Designing a minibinder against molybdopterin-guanine dinucleotide biosynthesis protein B

The surface covered by the binder was mostly loops, bordered by helix and a little strand, with lysines and arginines lying among exposed hydrophobic side chains. It belonged to molybdopterin-guanine dinucleotide biosynthesis protein B from Euryarchaeota. Every structure and binding effect described here was inferred by computation, and none was observed in an experiment.

The target sequence: MKIIGVYGFKKSGKTTVVTSIINALVKKGYSVSSAKSIHIEDFSLEREGTDTFKHHASGAKRVGLVYPKGKAILYYDQNDEEFLNNFESDYLILEGFRDYKCPKILCARDEEDIINDLREEVLCISGLISNEISEYKGMPVINYEQVDKIIEIIEKL

The starting binder, a helical protein of 94 residues: DELFDRIRERLNRAMRRFAYLFRQIQANGPEDYLEAAEVLKDDLEDLEEDIQRQLSNKGLSKKQRRELIELIEEVDDILEFLEDLEEEIEEAAQ

Computed backbone of the complex, before any changes:
């Protein structure tokens, strides 16, 4: 499984780039999974007082939900690396996850975002700045409308 | 440093306001809380801009830069929830 991160500040266009990559990979016949990091310290998908909250509060380390249009498993016994390795697809596309070690695409609003947020593992740059430039110091800057160029880079990994 | 302490205090206050607002909306529905959500959103946008300005400071260590980015990520996630909430209220009014 190939893991690719897409990151950037709010309003950099990262969600558009993520969805464009997912769509392009699926159209090429790959199976694709995705995950998004959420950095709110007290964030929870479970609501206090629900049955599934009570299951976890009673000591269940994993809590399942089965509903007509889907399934979910909440993991309380895994770190990020362990959790992400549970996916079984050709690609896993991450939105955020700046500190997770994987090849990355930086979405930038402008050059200042690149200066402040560029990392060694970045393969190419995308986001709003791709409307203004096509290269930054030898690194490709690729718009989401040209996502096939991003896919060519990803497929060579 | 005193600047980082002030940023953290502003974020802590915003987080307490967010937690209160979120609980009230879950209990009572969103309609009466739109103005409070908008004020909090504006305050968080100002905070995000202030942190972004600090990132442009060339005197930052790698650790300080990483810490500022983590603060922006938290602020941006709260802003995203507030924006989604505002959209839900607008859709329900139709």
């Amino acid at each position: 499984m190939k893991i690719i991160g897409v990151y950037g500040f709010k309003k950099s266009g990262k969600t558009t780039v993520v969805t464009s990559i997912i769509n392009a990979l699926v159209k090429k016949g790959y199976s694709v999974s995705s995950a998004k990091s959420i950095h709110i310290e007290d964030f929870s998908l479970e609501r206090e007082g629900t049955d599934t909250f009570k299951h976890h509060a009673s000591g269940a380390k994993r809590v399942g939900l089965v509903y007509p249009k889907g399934k979910a498993i909440l993991y309380y016994d895994q770190n990020d690396e362990e959790f992400l390795n549970n996916f079984e697809s050709d690609y896993l596309i991450l939105e955020g996850f700046r500190d997770y070690k994987c090849p990355k695409i930086l979405c930038a609003r402008d050059e200042e975002d690149i200066i402040n947020d560029l990392r060694e593992e970045v393969l190419c740059i995308s986001g709003l700045i791709s409307n203004e430039i096509s290269e930054y110091k030898g690194m490709p800057v690729i718009n989401y409308e040209q996502v096939d160029k991003i896919i060519e880079i990803i497929e060579k990994l | 440093d005193e600047l980082f302490d002030r940023i953290r205090e502003r974020l802590n206050r915003a987080m307490r306001r967010f937690a209160y607002l979120f609980r009230q909306i879950q209990a009572n529905g969103p309609e009466d809380y739109l103005e409070a959500a908008e004020v909090l959103k504006d305050d968080l946008e100002d905070l995000e801009e202030d942190i972004q300005r600090q990132l442009s400071n060339k005197g930052l260590s790698k650790k300080q830069r990483r810490e500022l980015i983590e603060l922006i990520e938290e602020v941006d996630d709260i802003l995203e929830f507030l924006e989604d909430l505002e959209e839900e209220i607008e859709e329900a009014a139709q």

In the starting model, the binder's third helix made most of the contacts, running past target F9, K10, H39, I40 and R98. Its second helix reached target F9 and E112. Each candidate added substitutions to the running best, initially this starting design, and was compared with it. Substitutions always refer to the binder.

1. Q26→Y/D76→W/E83→D gave a much poorer predicted binder, with no reliable placement on the target. Q26, in the first helix, had only grazed target R47. In the third helix, D76 had lain against target K10 and hydrogen-bonded to its backbone, while E83 had formed a salt bridge with the same lysine. A bulky tryptophan and a shortened acid may both have suited that spot badly, but there were no dependable new contacts to check.

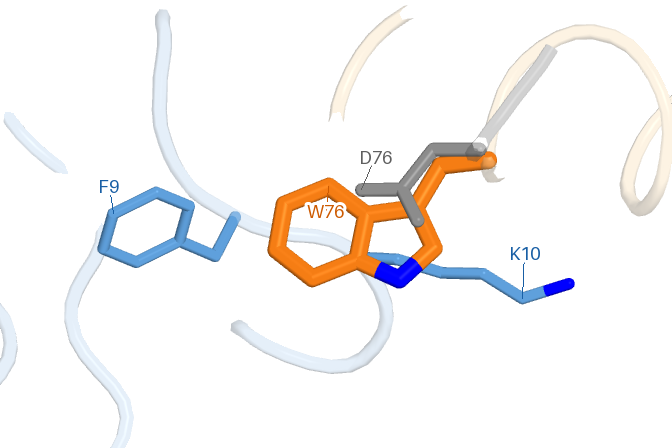
D76→W beside target F9 and K10, with the old side chain gray, the new one orange and target residues blue. Only one of the repeated predictions is pictured each time, with dashes for its possible hydrogen bonds; the text counts only contacts that most of the models share.

2. M15→L/I69→S/D77→S was predicted to impair binding severely, and the model settled on no convincing complex. M15, in the first helix, had been marginal. In the third, I69 had rested on target F9 and R98, and D77 had hydrogen-bonded to target H39 and touched I40. Serine offers little of isoleucine's nonpolar surface, a plausible cost at 69, though the three effects could not be separated.

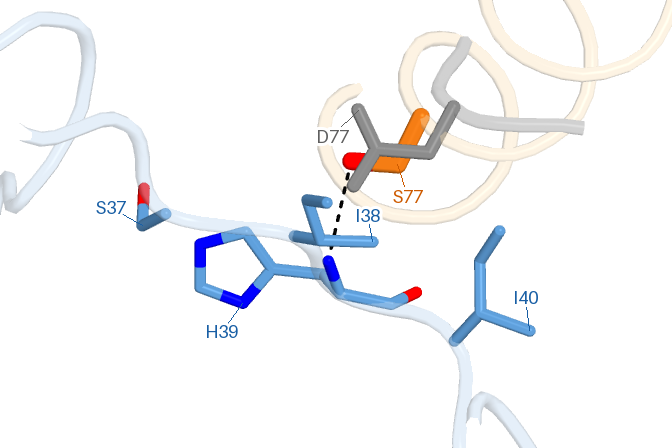
D77→S with target S37, I38, H39 and I40.

3. For E73→D/D77→K/E83→Y, all in the third helix, the predicted effect was strongly negative. The binder's position became uncertain. E73 had paired with target R98, D77 with H39, and E83 with K10. Shortening one acid, reversing another's charge and removing the last probably made a poor match for these basic and polar partners.

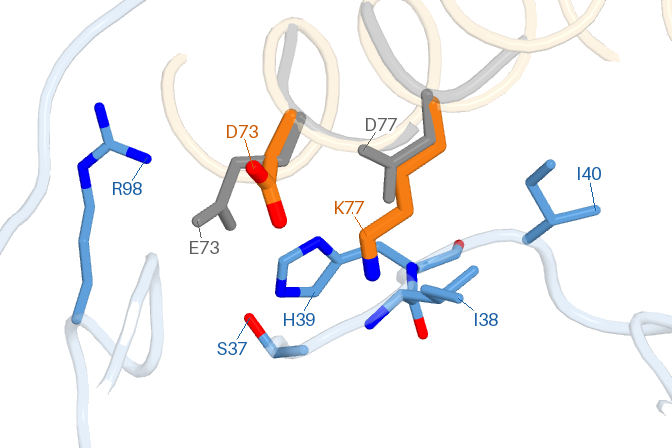
D77→K/E73→D laid onto the earlier design's pose, near target H39, I40 and R98.

4. Q52→F/D76→E/D77→S was a better predicted binder. In the second helix, Q52 had barely reached target F9, whereas F52 packed against it, although binder L55 lost its hold there. E76 kept the backbone hydrogen bond to target K10 and added contact with F9. S77 gave up the bond to the side chain of target H39 but kept the one to its backbone, nestling against H39 and I40. Binder E80 also came to lie on target K10. Better burial of F9 may have helped, though no substitution was tested alone. All three were carried forward in the new running best.

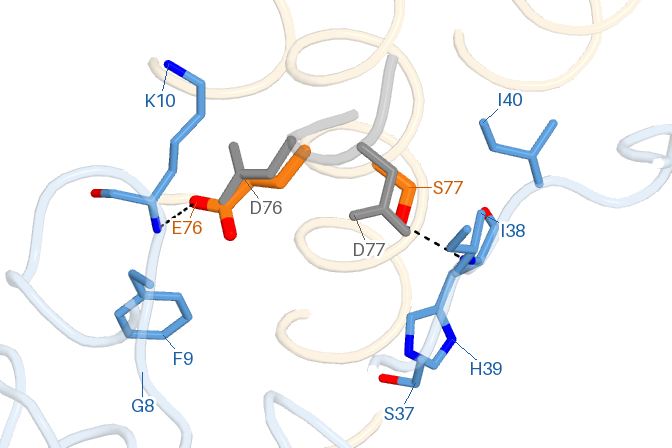
D77→S/D76→E with target F9, K10, H39 and I40.

5. A27→V/F52→Q/E83→L was expected to hurt considerably. Position 27, in the first helix, stayed off the interface. Returning to glutamine at 52 undid the packing on target F9, and L83 could not replace the salt bridge to target K10. Binder R66 also lost its bridge to target D99, and E80 its packing on K10. The result fitted a need for both the ring and the acid, without showing which mattered more.

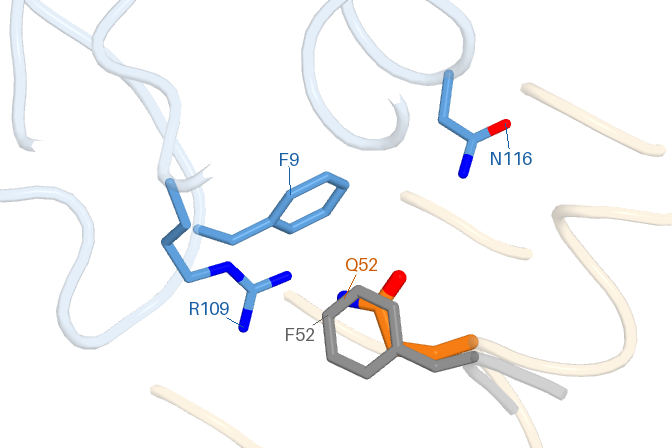
F52→Q near target F9, R109 and N116.

6. E70→K/E76→Q/F81→A was expected to reduce affinity sharply. K70 turned a close approach of like charges into a salt bridge with target D99, but binder R66 lost its own bridge there. Q76 kept the glutamate's contacts without its charge. F81 had packed on target F43, while A81 merely brushed I40. The lost aromatic contact or the lost charge presumably outweighed any benefit from the new ion pair.

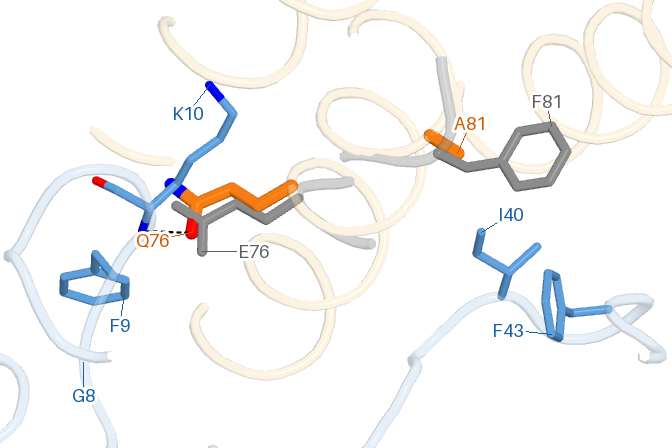
E76→Q/F81→A with target F9, K10, I40 and F43.

7. With R66→Y/E76→T/L79→F, predicted binding was far poorer. Y66 had no lasting contact where the arginine had paired with target D99. T76 still touched target K10 but lost both F9 and the backbone hydrogen bond, perhaps for lack of reach. F79 lay on K10 as the leucine had. Binder E48 gained a bridge to that lysine and F52 reached target R109, but E80's packing and E83's bridge at K10 disappeared.

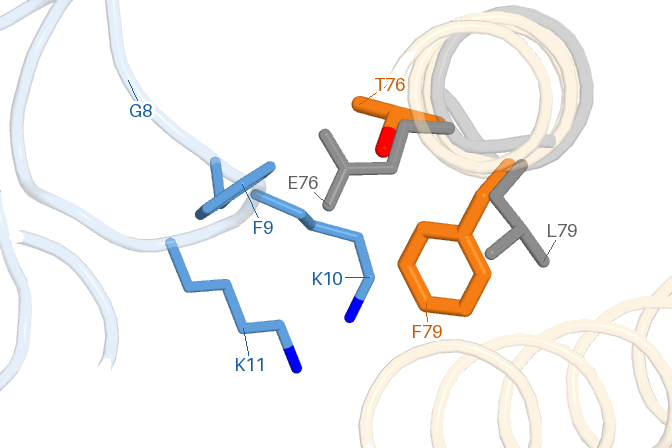
E76→T/L79→F beside target G8, F9, K10 and K11.

8. The predicted effect of F18→Y/A19→V/E83→V was negative. The first-helix contacts hardly changed: Y18 sat on target I40 as the phenylalanine had, and position 19 still only skimmed target D42. V83, however, lost the salt bridge to target K10, and binder E80 stopped packing there. That made the missing acid the likeliest explanation.

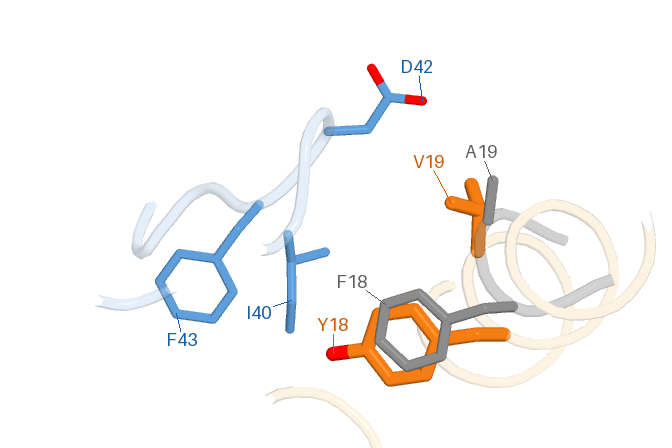
F18→Y/A19→V near target I40, D42 and F43.

9. R65→K/E76→K/E80→L was predicted to impair binding greatly, leaving no trustworthy docked arrangement. R65, early in the third helix, had hydrogen-bonded to target N116. E76 and E80 had both lain against target K10, with E80 also bridging to K36. Removing both acids and adding a positive charge beside these lysines could well have made the patch repulsive.

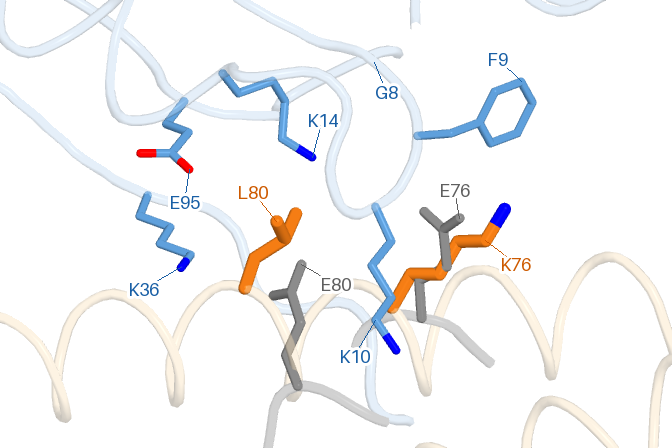
E76→K/E80→L among target F9, K10, K14 and K36.

10. S56→N/R65→Q/E73→G made a much poorer predicted binder. In the second helix, N56 exchanged the serine's hydrogen bond to target E112 for one to N116, which Q65 no longer held. G73 lost the salt bridge to target R98 and nearly all the packing there and at H39. The bridge from binder R66 to target D99 went too. Glycine also tends to destabilize helices, so position 73 was a reasonable suspect.

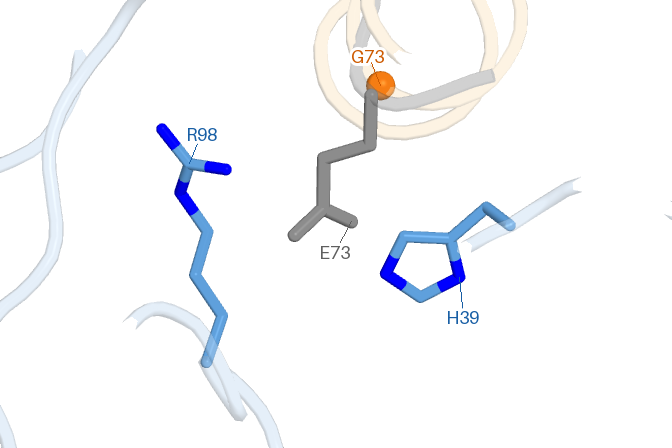
E73→G facing target H39 and R98.

11. L55→A/R66→E/E80→Q was expected to hurt badly. L55 had by now settled against target N116, which the smaller alanine scarcely reached. E66 lost the pairing with target D99. Q80 still lay on target K10, but a neutral amide could not form the salt bridge to K36. Each change removed an interaction, and any could have contributed.

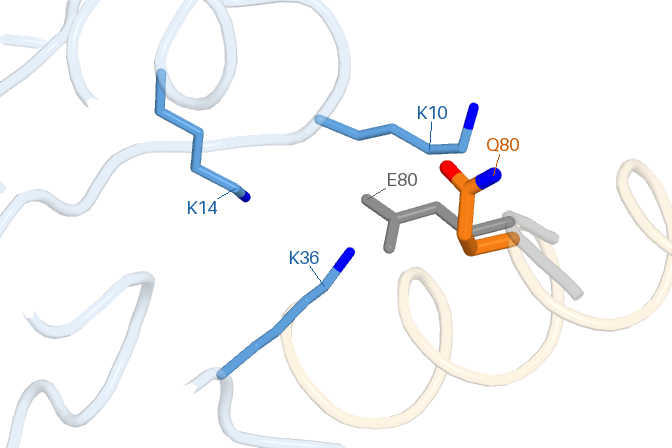
E80→Q with target K10, K14 and K36.

12. M15→K/F22→M/E76→Q was expected to reduce affinity. In the first helix, K15 gained a salt bridge to target E41 but gave up the methionine's contact with I40, and M22 lost the phenylalanine's contact with target F43. Q76 kept its backbone bond to target K10 but slipped off F9. Binder F81 picked up target I40, while R66 lost D99. Once again, a new ion pair apparently failed to offset losses elsewhere.

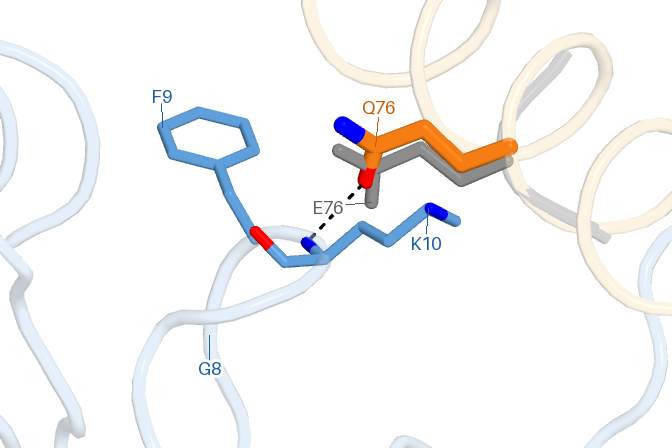
E76→Q beside target G8, F9 and K10.

13. Q24→E/F52→H/S77→D was a poorer predicted binder. Position 24, in the first helix, made no steady contact either way. H52 still packed on target F9, and D77 regained the side-chain hydrogen bond to target H39 while touching I38 and I40. Binder E80 lost its packing on target K10. The contacts did not readily explain the decline, though more polar side chains may have been costlier to bury beside F9 and I40.

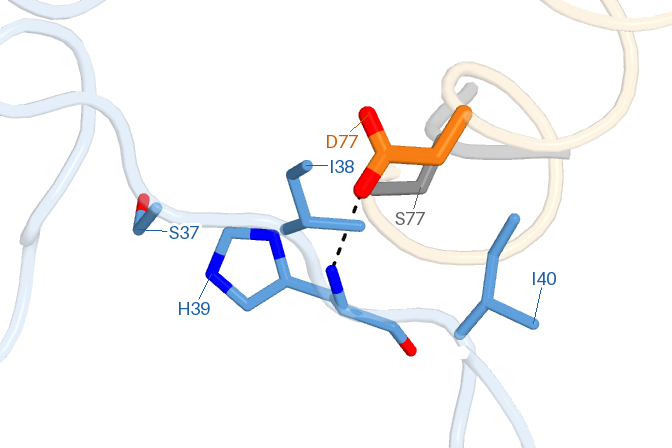
S77→D with target S37, I38, H39 and I40.

14. M15→I/E73→A/E74→D was predicted to impair binding. I15 lost the contacts with target I40 and E41. A73 still touched target H39 but no longer engaged R98. D74 packed on H39 and hydrogen-bonded to it, where the glutamate had barely made contact. Binder F22 gained target R47, and R66 lost D99. As with glycine, the outcome was consistent with position 73 needing a long acid.

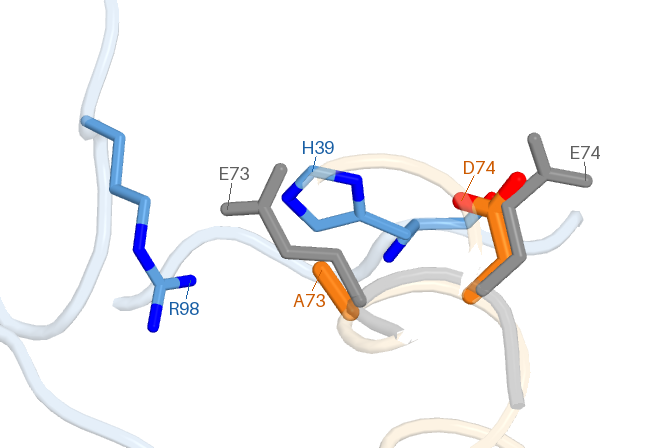
E73→A/E74→D near target H39 and R98.

15. F18→V/Q26→D/E74→S was expected to hurt. V18 touched target L45 in place of I40, and D26 lost the glutamine's faint contacts with target E46 and R47. S74 gained a hydrogen bond to the backbone of target H39. That bond may have been worth less than having a large ring over I40.

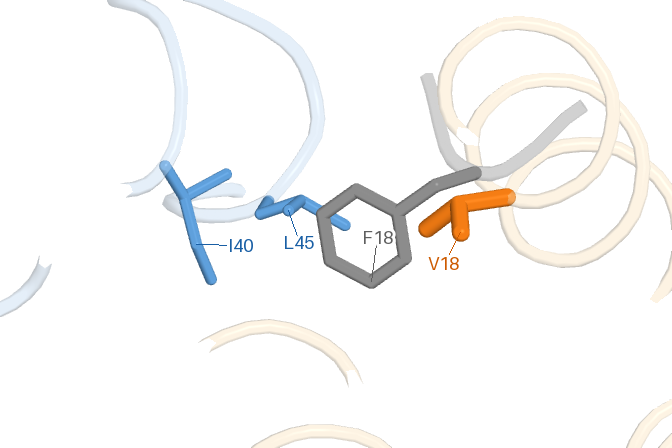
F18→V with target I40 and L45.

16. R23→Y/E80→W/E83→Q had a strongly negative predicted effect. Position 23, in the first helix, stayed clear of the target. W80 packed on target K36 and I38, and binder F81 gained I38 and I40. Yet the salt bridges from 80 to target K36, from 83 to K10 and from R66 to D99 all vanished. Extra packing seemed a poor replacement for charge pairing among these lysines.

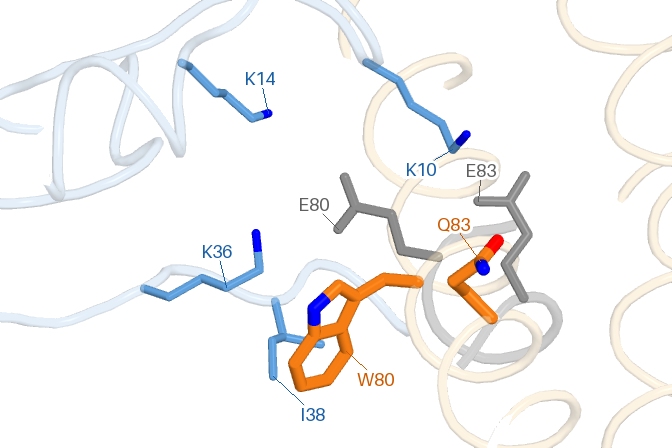
E80→W/E83→Q with target K10, K14, K36 and I38.

17. S56→N/R65→K/E74→Q was predicted to improve binding. N56 hydrogen-bonded to target N116 in place of E112, while K65 gave up the arginine's bond to N116 and only brushed that residue and I115. Q74 packed on target H39, which the glutamate had hardly reached. The credit could not be divided, but N56 made the same bond in candidate 10, suggesting that the trouble there lay with G73 or Q65. All three substitutions were kept.

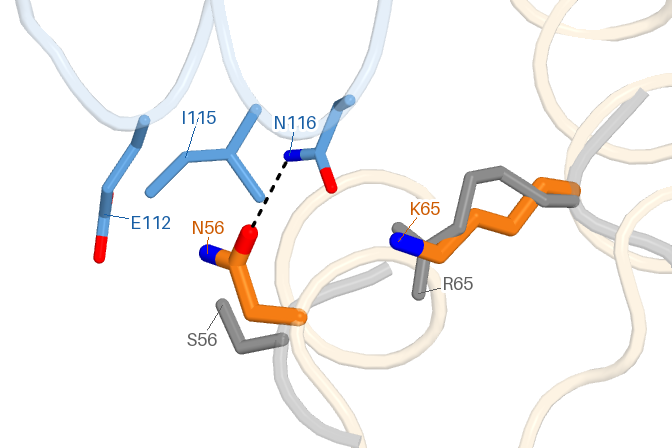
S56→N/R65→K near target E112, I115 and N116.

Candidate 17 was the overall best. It combined Q52→F/D76→E/D77→S with S56→N/R65→K/E74→Q, and was a far better predicted binder than the starting design, with a confidently modelled interface.

Its sequence: DELFDRIRERLNRAMRRFAYLFRQIQANGPEDYLEAAEVLKDDLEDLEEDIFRQLNNKGLSKKQKRELIELIEQVESILEFLEDLEEEIEEAAQ

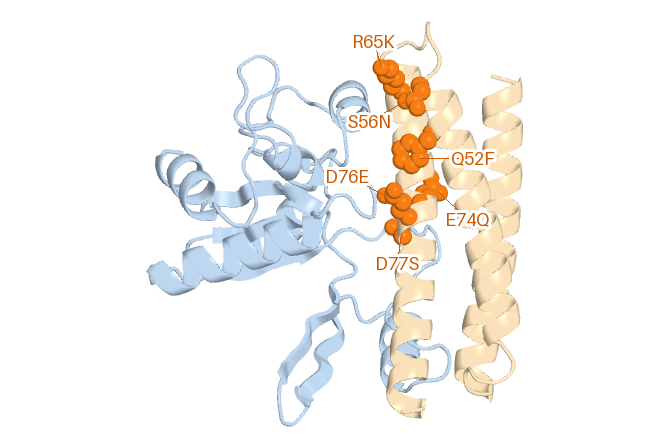
The whole final complex, with the target pale blue, the binder pale orange and the side chains that differ from the start as orange spheres.

So what did this target want? Because substitutions always came in groups, the answer rested on recurring patterns. Above all, the predictions favored glutamates along the third helix: E73 for target R98, E76 against F9 and K10, E80 for K14 and K36, and E83 for K10. Every candidate that replaced one of these glutamates fared worse.

They also favored nonpolar cover, with binder F52, I69 and I72 around target F9, F18 and I78 on I40, F81 on F43, and L79 along K10. Neutral polar side chains completed the interface: S77 and Q74 at target H39, and N56, supported by L55, at target N116.

The predictions argued against neutralizing or reversing the acids facing the target's lysines and R98, and against shrinking the aromatic side chains. A new salt bridge or hydrogen bond at the edge did not rescue candidates that gave up those central contacts.